Client: My target is a DUF982 domain-containing protein from the Rhizobium/Agrobacterium group.

Target sequence: MATGDWEKPVIIALPGFAHREVAGPFEALALLNEGWPTMAGAPFIKAKVACRAALEDRITPEQARRDFERAAREASRFQR

Starting nanobody, numbered sequentially: EVQLQESGGGLVQAGGSLRLSCAASGSTISNRAVGWYRQAPGKQREVVAVIMSGGETFYVDSVKGRFTISRDNAKNTVYLQMNSLKPEDTAVYYCNVYFPRSPHRREWGKGTLVTVSS

A model of the two together, with the target as the first chain:
Amino acid sequence: MATGDWEKPVIIALPGFAHREVAGPFEALALLNEGWPTMAGAPFIKAKVACRAALEDRITPEQARRDFERAAREASRFQR
Amino acid sequence: EVQLQESGGGLVQAGGSLRLSCAASGSTISNRAVGWYRQAPGKQREVVAVIMSGGETFYVDSVKGRFTISRDNAKNTVYLQMNSLKPEDTAVYYCNVYFPRSPHRREWGKGTLVTVSS
Repeated sequence: MATGDWEKPVIIALPGFAHREVAGPFEALALLNEGWPTMAGAPFIKAKVACRAALEDRITPEQARRDFERAAREASRFQR
Repeated sequence: EVQLQESGGGLVQAGGSLRLSCAASGSTISNRAVGWYRQAPGKQREVVAVIMSGGETFYVDSVKGRFTISRDNAKNTVYLQMNSLKPEDTAVYYCNVYFPRSPHRREWGKGTLVTVSS
């Protein structure tokens, strides 16, 4: 498995963002740092920590993928 | 649309140094996350180093202490300084920039080849 990228990208369609594929922890962290819809939830913080850790090879990219998916799902449900 | 041009690759002896450049045109990358990737023959492309919009940098363990990613905003360019090169660093090196508000993702360009001989 390539470091950094996920086998399957995460697809997001959040208000204010274009529909897009997120290929791995690098793109995910960049997106989380730029105008993410909610910055108060536990899933958001966990996703940032996990994606940072994956970029440093401290956890697998797929562990970060799961945390990012949760943050994206939360953002789509609770965004104002 | 942003266009990225990688350069600075070449043939170098083990222990040597190279500096790669990722020059952007068509849009500024000074406030964007930029990553350097590499693909060795027969292997999958892997991230090597990242610089975030706020300046925070990240490196894979195999290059920590040897590679440094940096940015020159005036030249709209991101660099990868590669020191103490090893034969296992041999790969085609690519840069990629992330634009969160754009639906288009940059397709991989040709990259720049780095060959490290023992």

Consultant: All structures and binding outcomes here come from prediction rather than measurement.

Client: In the binder's CDR3, Pro100 touches the target's Glu34 and makes a backbone hydrogen bond to Arg20. What would you anticipate from proline 100 to leucine?

Consultant: Essentially no change in predicted binding, so the baseline stands. Leucine keeps both contacts and reaches the target's Phe17 and Leu31, while binder Ser53 hydrogen-bonds to Glu34. It seems to fit without adding an advantage.

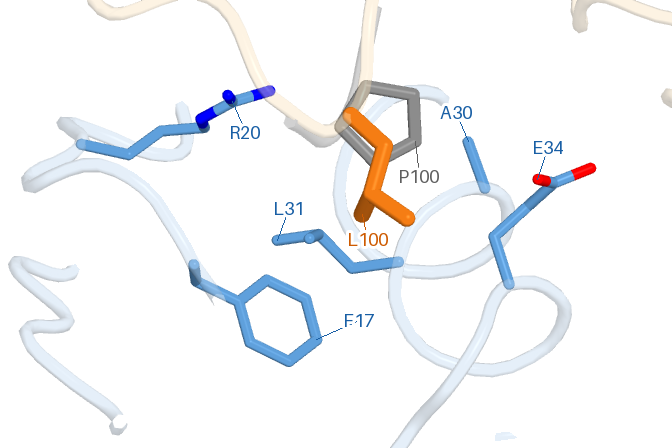
Proline 100 to leucine near the target's Phe17, Leu31 and Glu34, with the old side chain gray, the new one orange and target residues blue. These views use one predicted model apiece and draw its polar contacts as dashes; the text counts only contacts that most of the models share.

Client: How does valine 50 to isoleucine, with proline 103 to glutamate, change affinity? Val50, in CDR2, rests against the target's Phe26; Pro103 grazes its Ala18 and His19.

Consultant: The pair lowers predicted affinity and is dropped. The binder has no reliable placement, so contacts cannot explain why. Crowding at Phe26 is possible, but either replacement could be responsible.

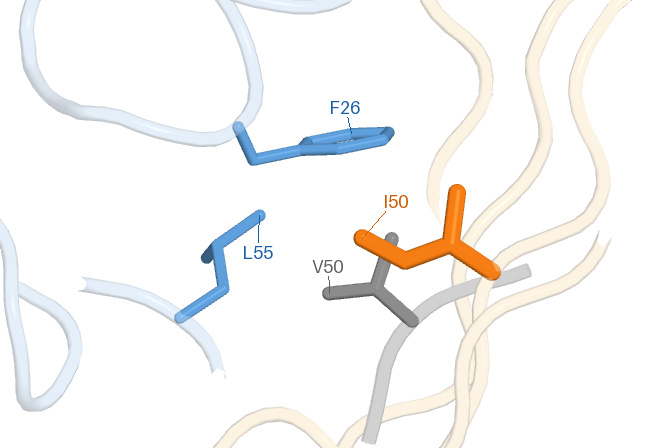
Valine 50 to isoleucine, with the target's Phe26 and Leu55.

Client: At the same positions, what is the expected outcome of valine 50 to lysine with proline 103 to isoleucine?

Consultant: Greatly diminished predicted binding, so the baseline stays. The pose is again uncertain. A charge against the target's Phe26 could be costly, though losing Pro103 may also matter.

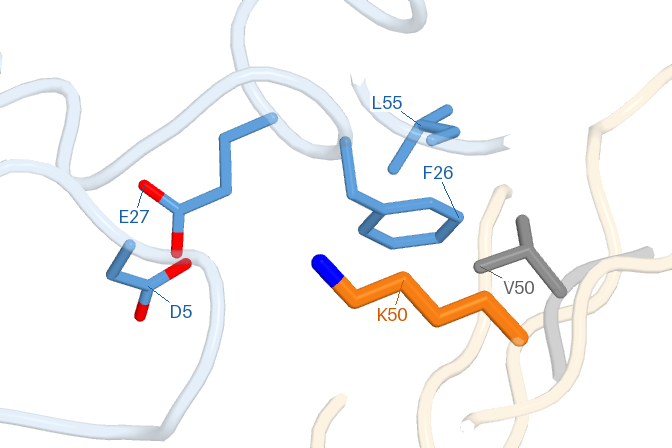
Valine 50 to lysine, with the target's Phe26, Glu27 and Leu55.

Client: CDR3's Tyr98 hydrogen-bonds to the target's Arg20 and touches Glu27, Ala30 and Leu31. Does tyrosine 98 to methionine at least match the baseline?

Consultant: It is predicted to surpass it, and becomes the baseline. Methionine gives up the target's Arg20, keeps the other contacts and adds Phe26. Binder Tyr37 also reaches Ala2, and Pro100 reaches Leu31. A flexible nonpolar chain may settle well against this helix.

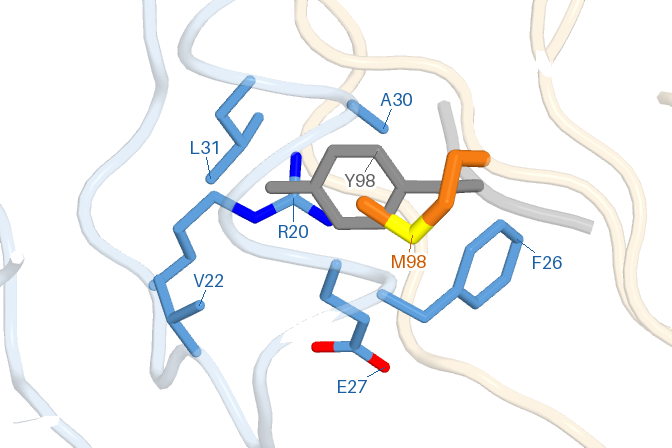
Tyrosine 98 to methionine, with the target's Arg20, Phe26, Glu27, Ala30 and Leu31.

Client: What would you anticipate from phenylalanine 58 to isoleucine? This CDR2 residue lies against the target's Leu29, Leu55 and Glu56.

Consultant: A predicted improvement, which is carried forward. Isoleucine trades the target's Leu29 for Arg52, and binder Val47 now meets Leu55. The smaller hydrophobic side chain probably lets the neighboring framework approach.

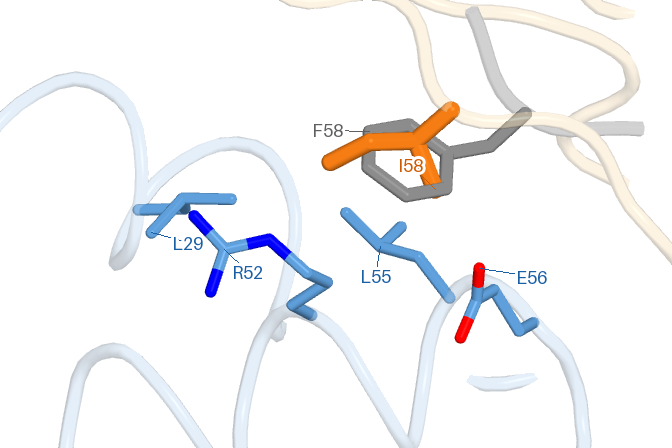
Phenylalanine 58 to isoleucine, with the target's Leu29, Arg52, Leu55 and Glu56.

Client: CDR1's Val34 only brushes the target's Phe26. How does valine 34 to isoleucine affect affinity?

Consultant: It probably leaves it unchanged, and valine stays. Isoleucine makes equally faint contact, so its extra carbon seems to contribute little.

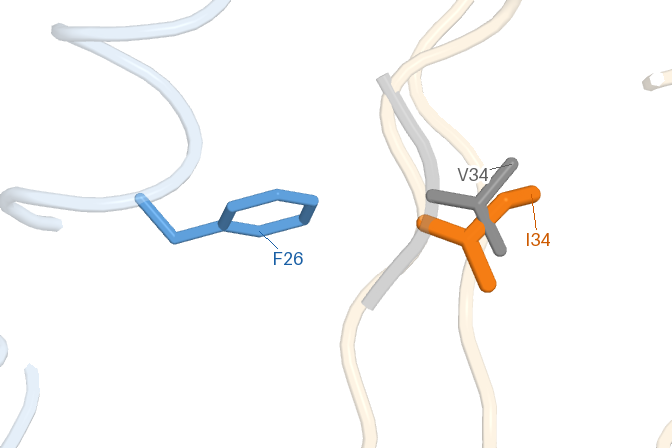
Valine 34 to isoleucine, with the target's Phe26.

Client: Pro100 now touches the target's Leu31 and Glu34. What is expected from proline 100 to phenylalanine?

Consultant: Much weaker predicted binding, so proline stays. The ring retains only Leu31. Binder Val47 loses the target's Leu55, and Ser102 loses its backbone hydrogen bond to Arg20. Since leucine is tolerated, a bulky ring displacing the loop is the likelier cause than losing proline's rigidity.

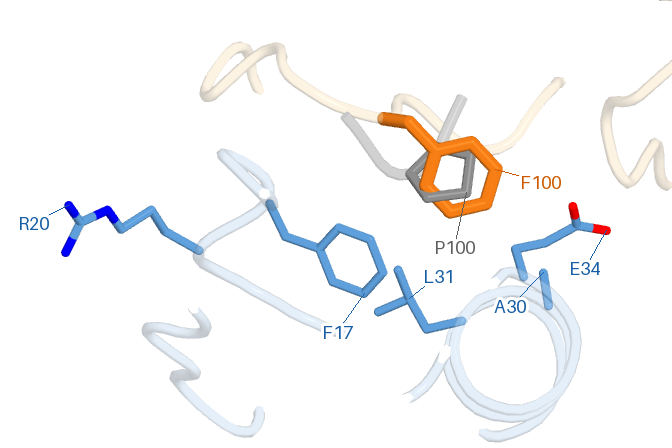
Proline 100 to phenylalanine, with the target's Arg20, Leu31 and Glu34.

Client: Its neighbor Phe99 hardly reaches the target's Arg20. Is phenylalanine 99 to histidine at least as good as the baseline?

Consultant: No, it is predicted to fall short and is discarded. His99 and binder Arg45 gain backbone hydrogen bonds, to the target's Arg20 and Thr3 respectively. However, Met98 loses Leu31 and Arg101 loses its bond to Gly16. Phenylalanine may support the loop's shape.

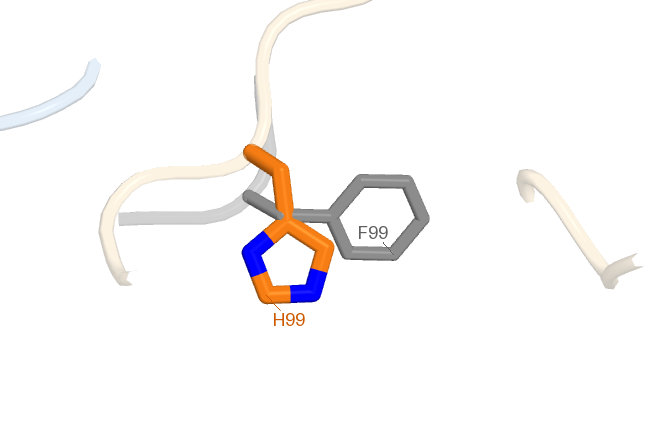
Phenylalanine 99 to histidine, with no target residue close enough to draw.

Client: CDR3's Ser102 makes a backbone hydrogen bond to the target's Arg20. What would you anticipate from serine 102 to arginine?

Consultant: Better predicted binding, making this the baseline. The arginine loses that bond and merely skims the target's Ala18. Meanwhile, binder Arg106 takes over Arg105's salt bridge to the target's Glu27 and forms another with Asp5. The benefit is probably indirect, through a rearranged loop.

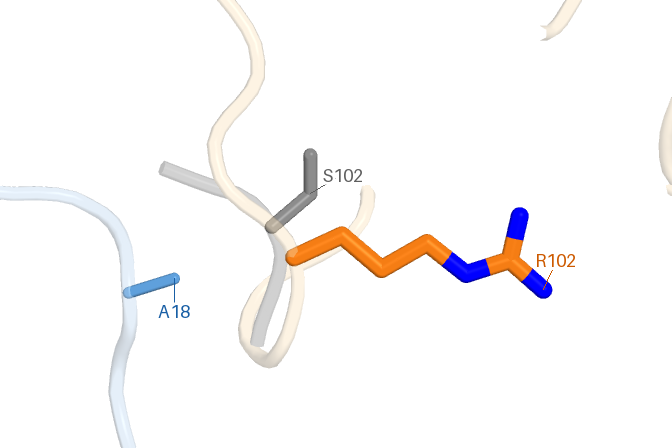
Serine 102 to arginine, with the target's Ala18.

Client: CDR2's Met52 covers the target's Phe26, Leu29 and Ala30, while Arg101 hydrogen-bonds to the backbone of its Gly16. How does methionine 52 to leucine, with arginine 101 to tyrosine, change affinity?

Consultant: Predicted affinity falls, and neither is kept. Leucine holds only Leu29; tyrosine touches the target's Gly16 and Phe17 without the hydrogen bond. Leucine's shorter reach, the missing bond or both could explain it.

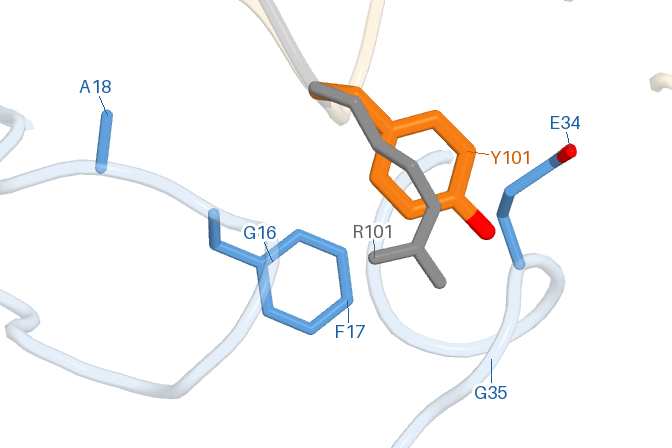
Arginine 101 to tyrosine, with the target's Gly16 and Phe17.

Client: With Val50 against the target's Phe26 and Arg101 bonded to Gly16, what is expected from valine 50 to tyrosine plus arginine 101 to threonine?

Consultant: A steep drop in predicted binding, so the baseline holds. Tyr50 touches the target's Phe26 and Leu55, while Thr101 only grazes Arg20. Binder His104 gains Glu27, but Tyr37 and Met98 lose Phe26, and Val47 loses Leu55. The ring may push its neighbors aside, though threonine could share the blame.

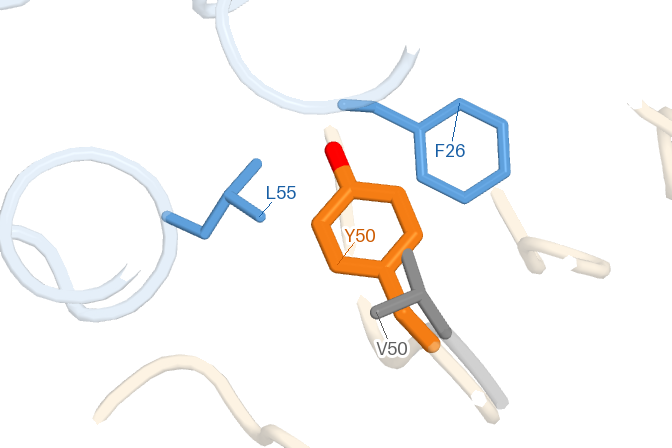
Valine 50 to tyrosine, with the target's Phe26 and Leu55.

Client: Pro100 currently touches the target's Phe17, Leu31 and Glu34, and Arg106 pairs with Asp5 and Glu27. Does proline 100 to tryptophan, with arginine 106 to lysine, hold up against the baseline?

Consultant: No, it is predicted to fall far short and is set aside. Tryptophan scarcely meets the target's Arg20, and lysine finds no lasting partner. Binder Ala33 and Met52 lose Phe26, and Met98 loses Leu31. This fits position 100 disfavoring rings, but the lost salt bridges may count too.

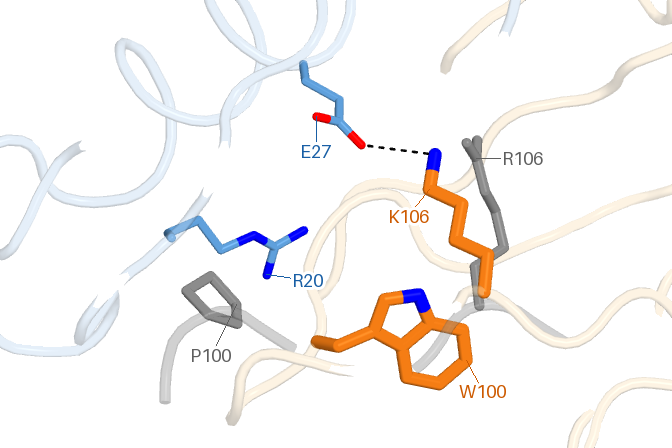
Proline 100 to tryptophan and arginine 106 to lysine near the target's Arg20 and Glu27, with the old binder laid onto the new pose.

Client: CDR2's Ser53 touches the target's Glu34. What would you anticipate from serine 53 to threonine?

Consultant: About the same predicted binding, so serine stays. Threonine keeps the contact and adds a hydrogen bond to Glu34, which may gain little because water competes for such groups.

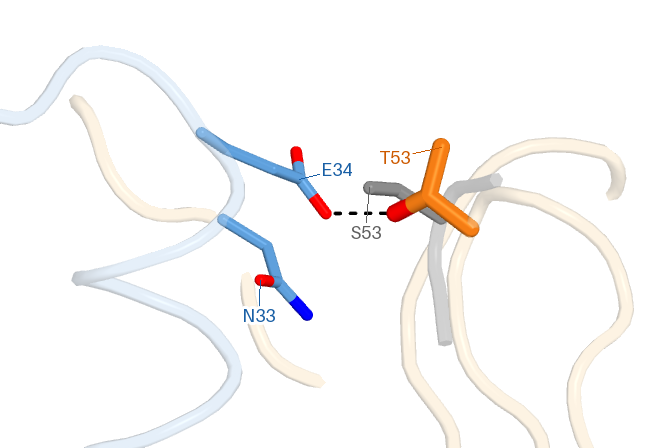
Serine 53 to threonine, with the target's Asn33 and Glu34.

Client: At CDR3's base, Asn96 brushes the target's Phe26 and Glu27; Met98 touches both, plus Ala30 and Leu31. How does asparagine 96 to tyrosine, with methionine 98 to tyrosine, change affinity?

Consultant: Predicted affinity rises, and both enter the baseline. Tyr96 rests on the target's Phe26 and hydrogen-bonds to Glu27, Tyr98 touches Glu27 and Ala30, and Arg106 bonds to Glu21's backbone. Some contacts go, including binder Tyr37's with Phe26 and Arg101's bond to Gly16. Tyr96 may supply the Phe26 contact that methionine offered, though neither replacement is isolated here.

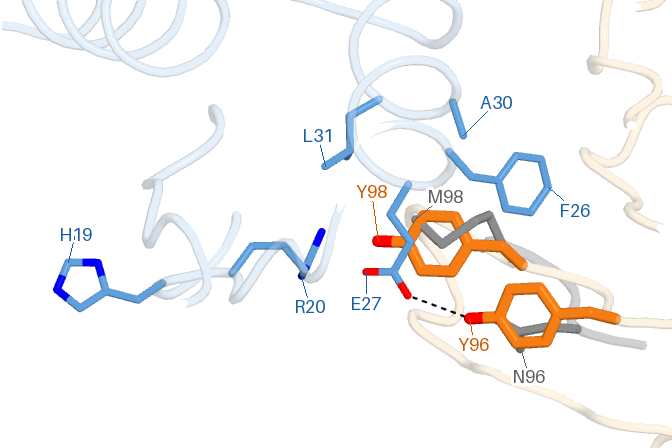
Asparagine 96 to tyrosine and methionine 98 to tyrosine, with the target's Phe26, Glu27 and Ala30.

Client: Arg106 now bonds to the target's Glu21 backbone and forms a salt bridge with Glu27. What is expected from arginine 106 to leucine?

Consultant: Sharply diminished predicted binding, so arginine stays. Leucine touches the target's Phe26 and Glu27 but can make neither bond, and binder Tyr96 loses its bond to Glu27. Although Tyr98 gains Phe26 and Leu31, nonpolar contact apparently cannot compensate for leaving that carboxylate unpaired.

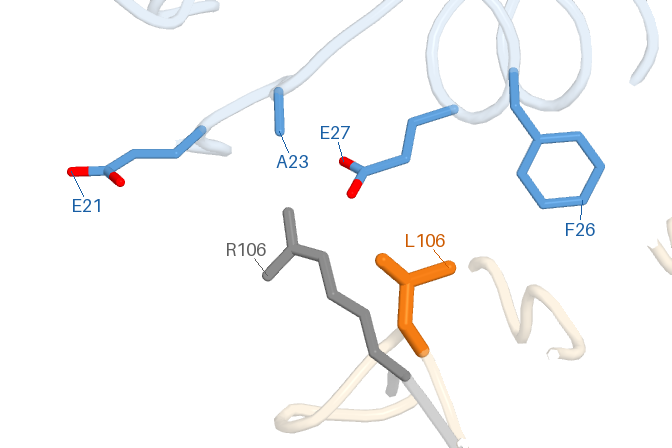
Arginine 106 to leucine, with the target's Glu21, Phe26 and Glu27.

Client: In CDR1, Ser30 has no stable target contact and Asn31 grazes the target's Glu34. Does serine 30 to proline, with asparagine 31 to serine, at least equal the baseline?

Consultant: Yes, it is predicted to match it, and the baseline is retained. Neither new residue engages the target steadily, suggesting these positions are peripheral.

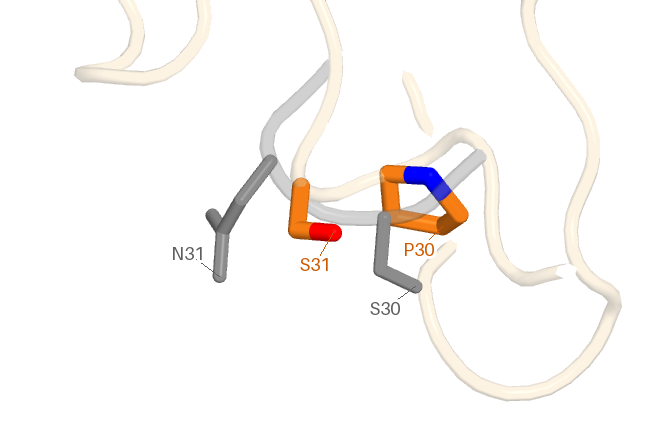
Serine 30 to proline and asparagine 31 to serine, with no target residue close enough to draw.

Client: CDR1's Arg32 lightly contacts the target's Glu34, and Arg101 lies against its Phe17. What would you anticipate from arginine 32 to asparagine with arginine 101 to glycine?

Consultant: A predicted decline, so both arginines stay. Asn32 has no steady partner, and Gly101 swaps Phe17 for a backbone bond to the target's Arg20. Binder Tyr98 gains Leu31, but Pro100 loses it, Met52 loses Phe26 and Ser53 loses Glu34. A looser loop or less positive charge near Glu34 could be responsible.

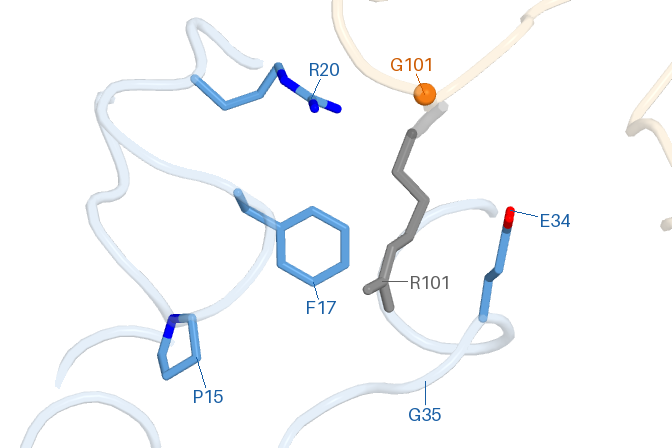
Arginine 101 to glycine, with the target's Phe17, Arg20 and Glu34.

Client: Which design comes out best?

Consultant: The one carrying phenylalanine 58 to isoleucine, asparagine 96 to tyrosine and serine 102 to arginine, with position 98 back at tyrosine. Its interface is confidently modelled, and its predicted binding is far better than the start's.

Final sequence: EVQLQESGGGLVQAGGSLRLSCAASGSTISNRAVGWYRQAPGKQREVVAVIMSGGETIYVDSVKGRFTISRDNAKNTVYLQMNSLKPEDTAVYYCYVYFPRRPHRREWGKGTLVTVSS

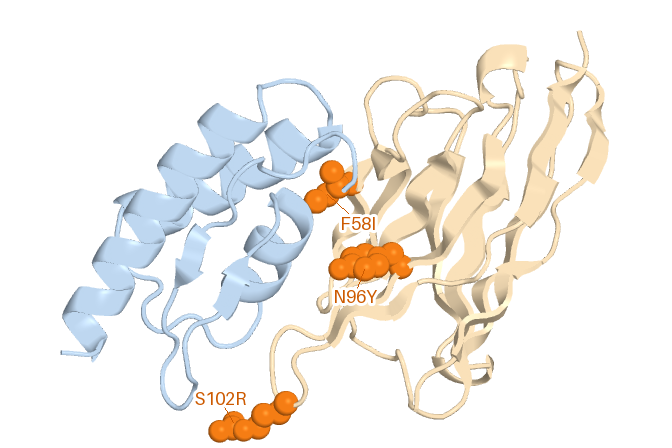
The whole final complex, with the target pale blue, the binder pale orange and side chains that differ from the start as orange spheres.

Client: What does this target want from a binder?

Consultant: The predictions favor nonpolar cover for the target's Phe26, Leu29 and Ala30, supplied by binder Ala33, Val50, Met52, Tyr96 and Tyr98. Beside its Leu55, they prefer isoleucine to phenylalanine at binder position 58. The target's Glu27 appears to need polar partners: Arg106's positive charge and Tyr96's hydroxyl. CDR3 fares best with Phe99, proline or leucine at 100, and Arg102, whose benefit seems indirect.

They disfavor aromatic rings at 100 and leucine at 106. Larger residues at 50 and replacing Arg101 also look risky, though those changes only appear in pairs. Modest replacements at binder positions 30, 31, 34 and 53 make little predicted difference.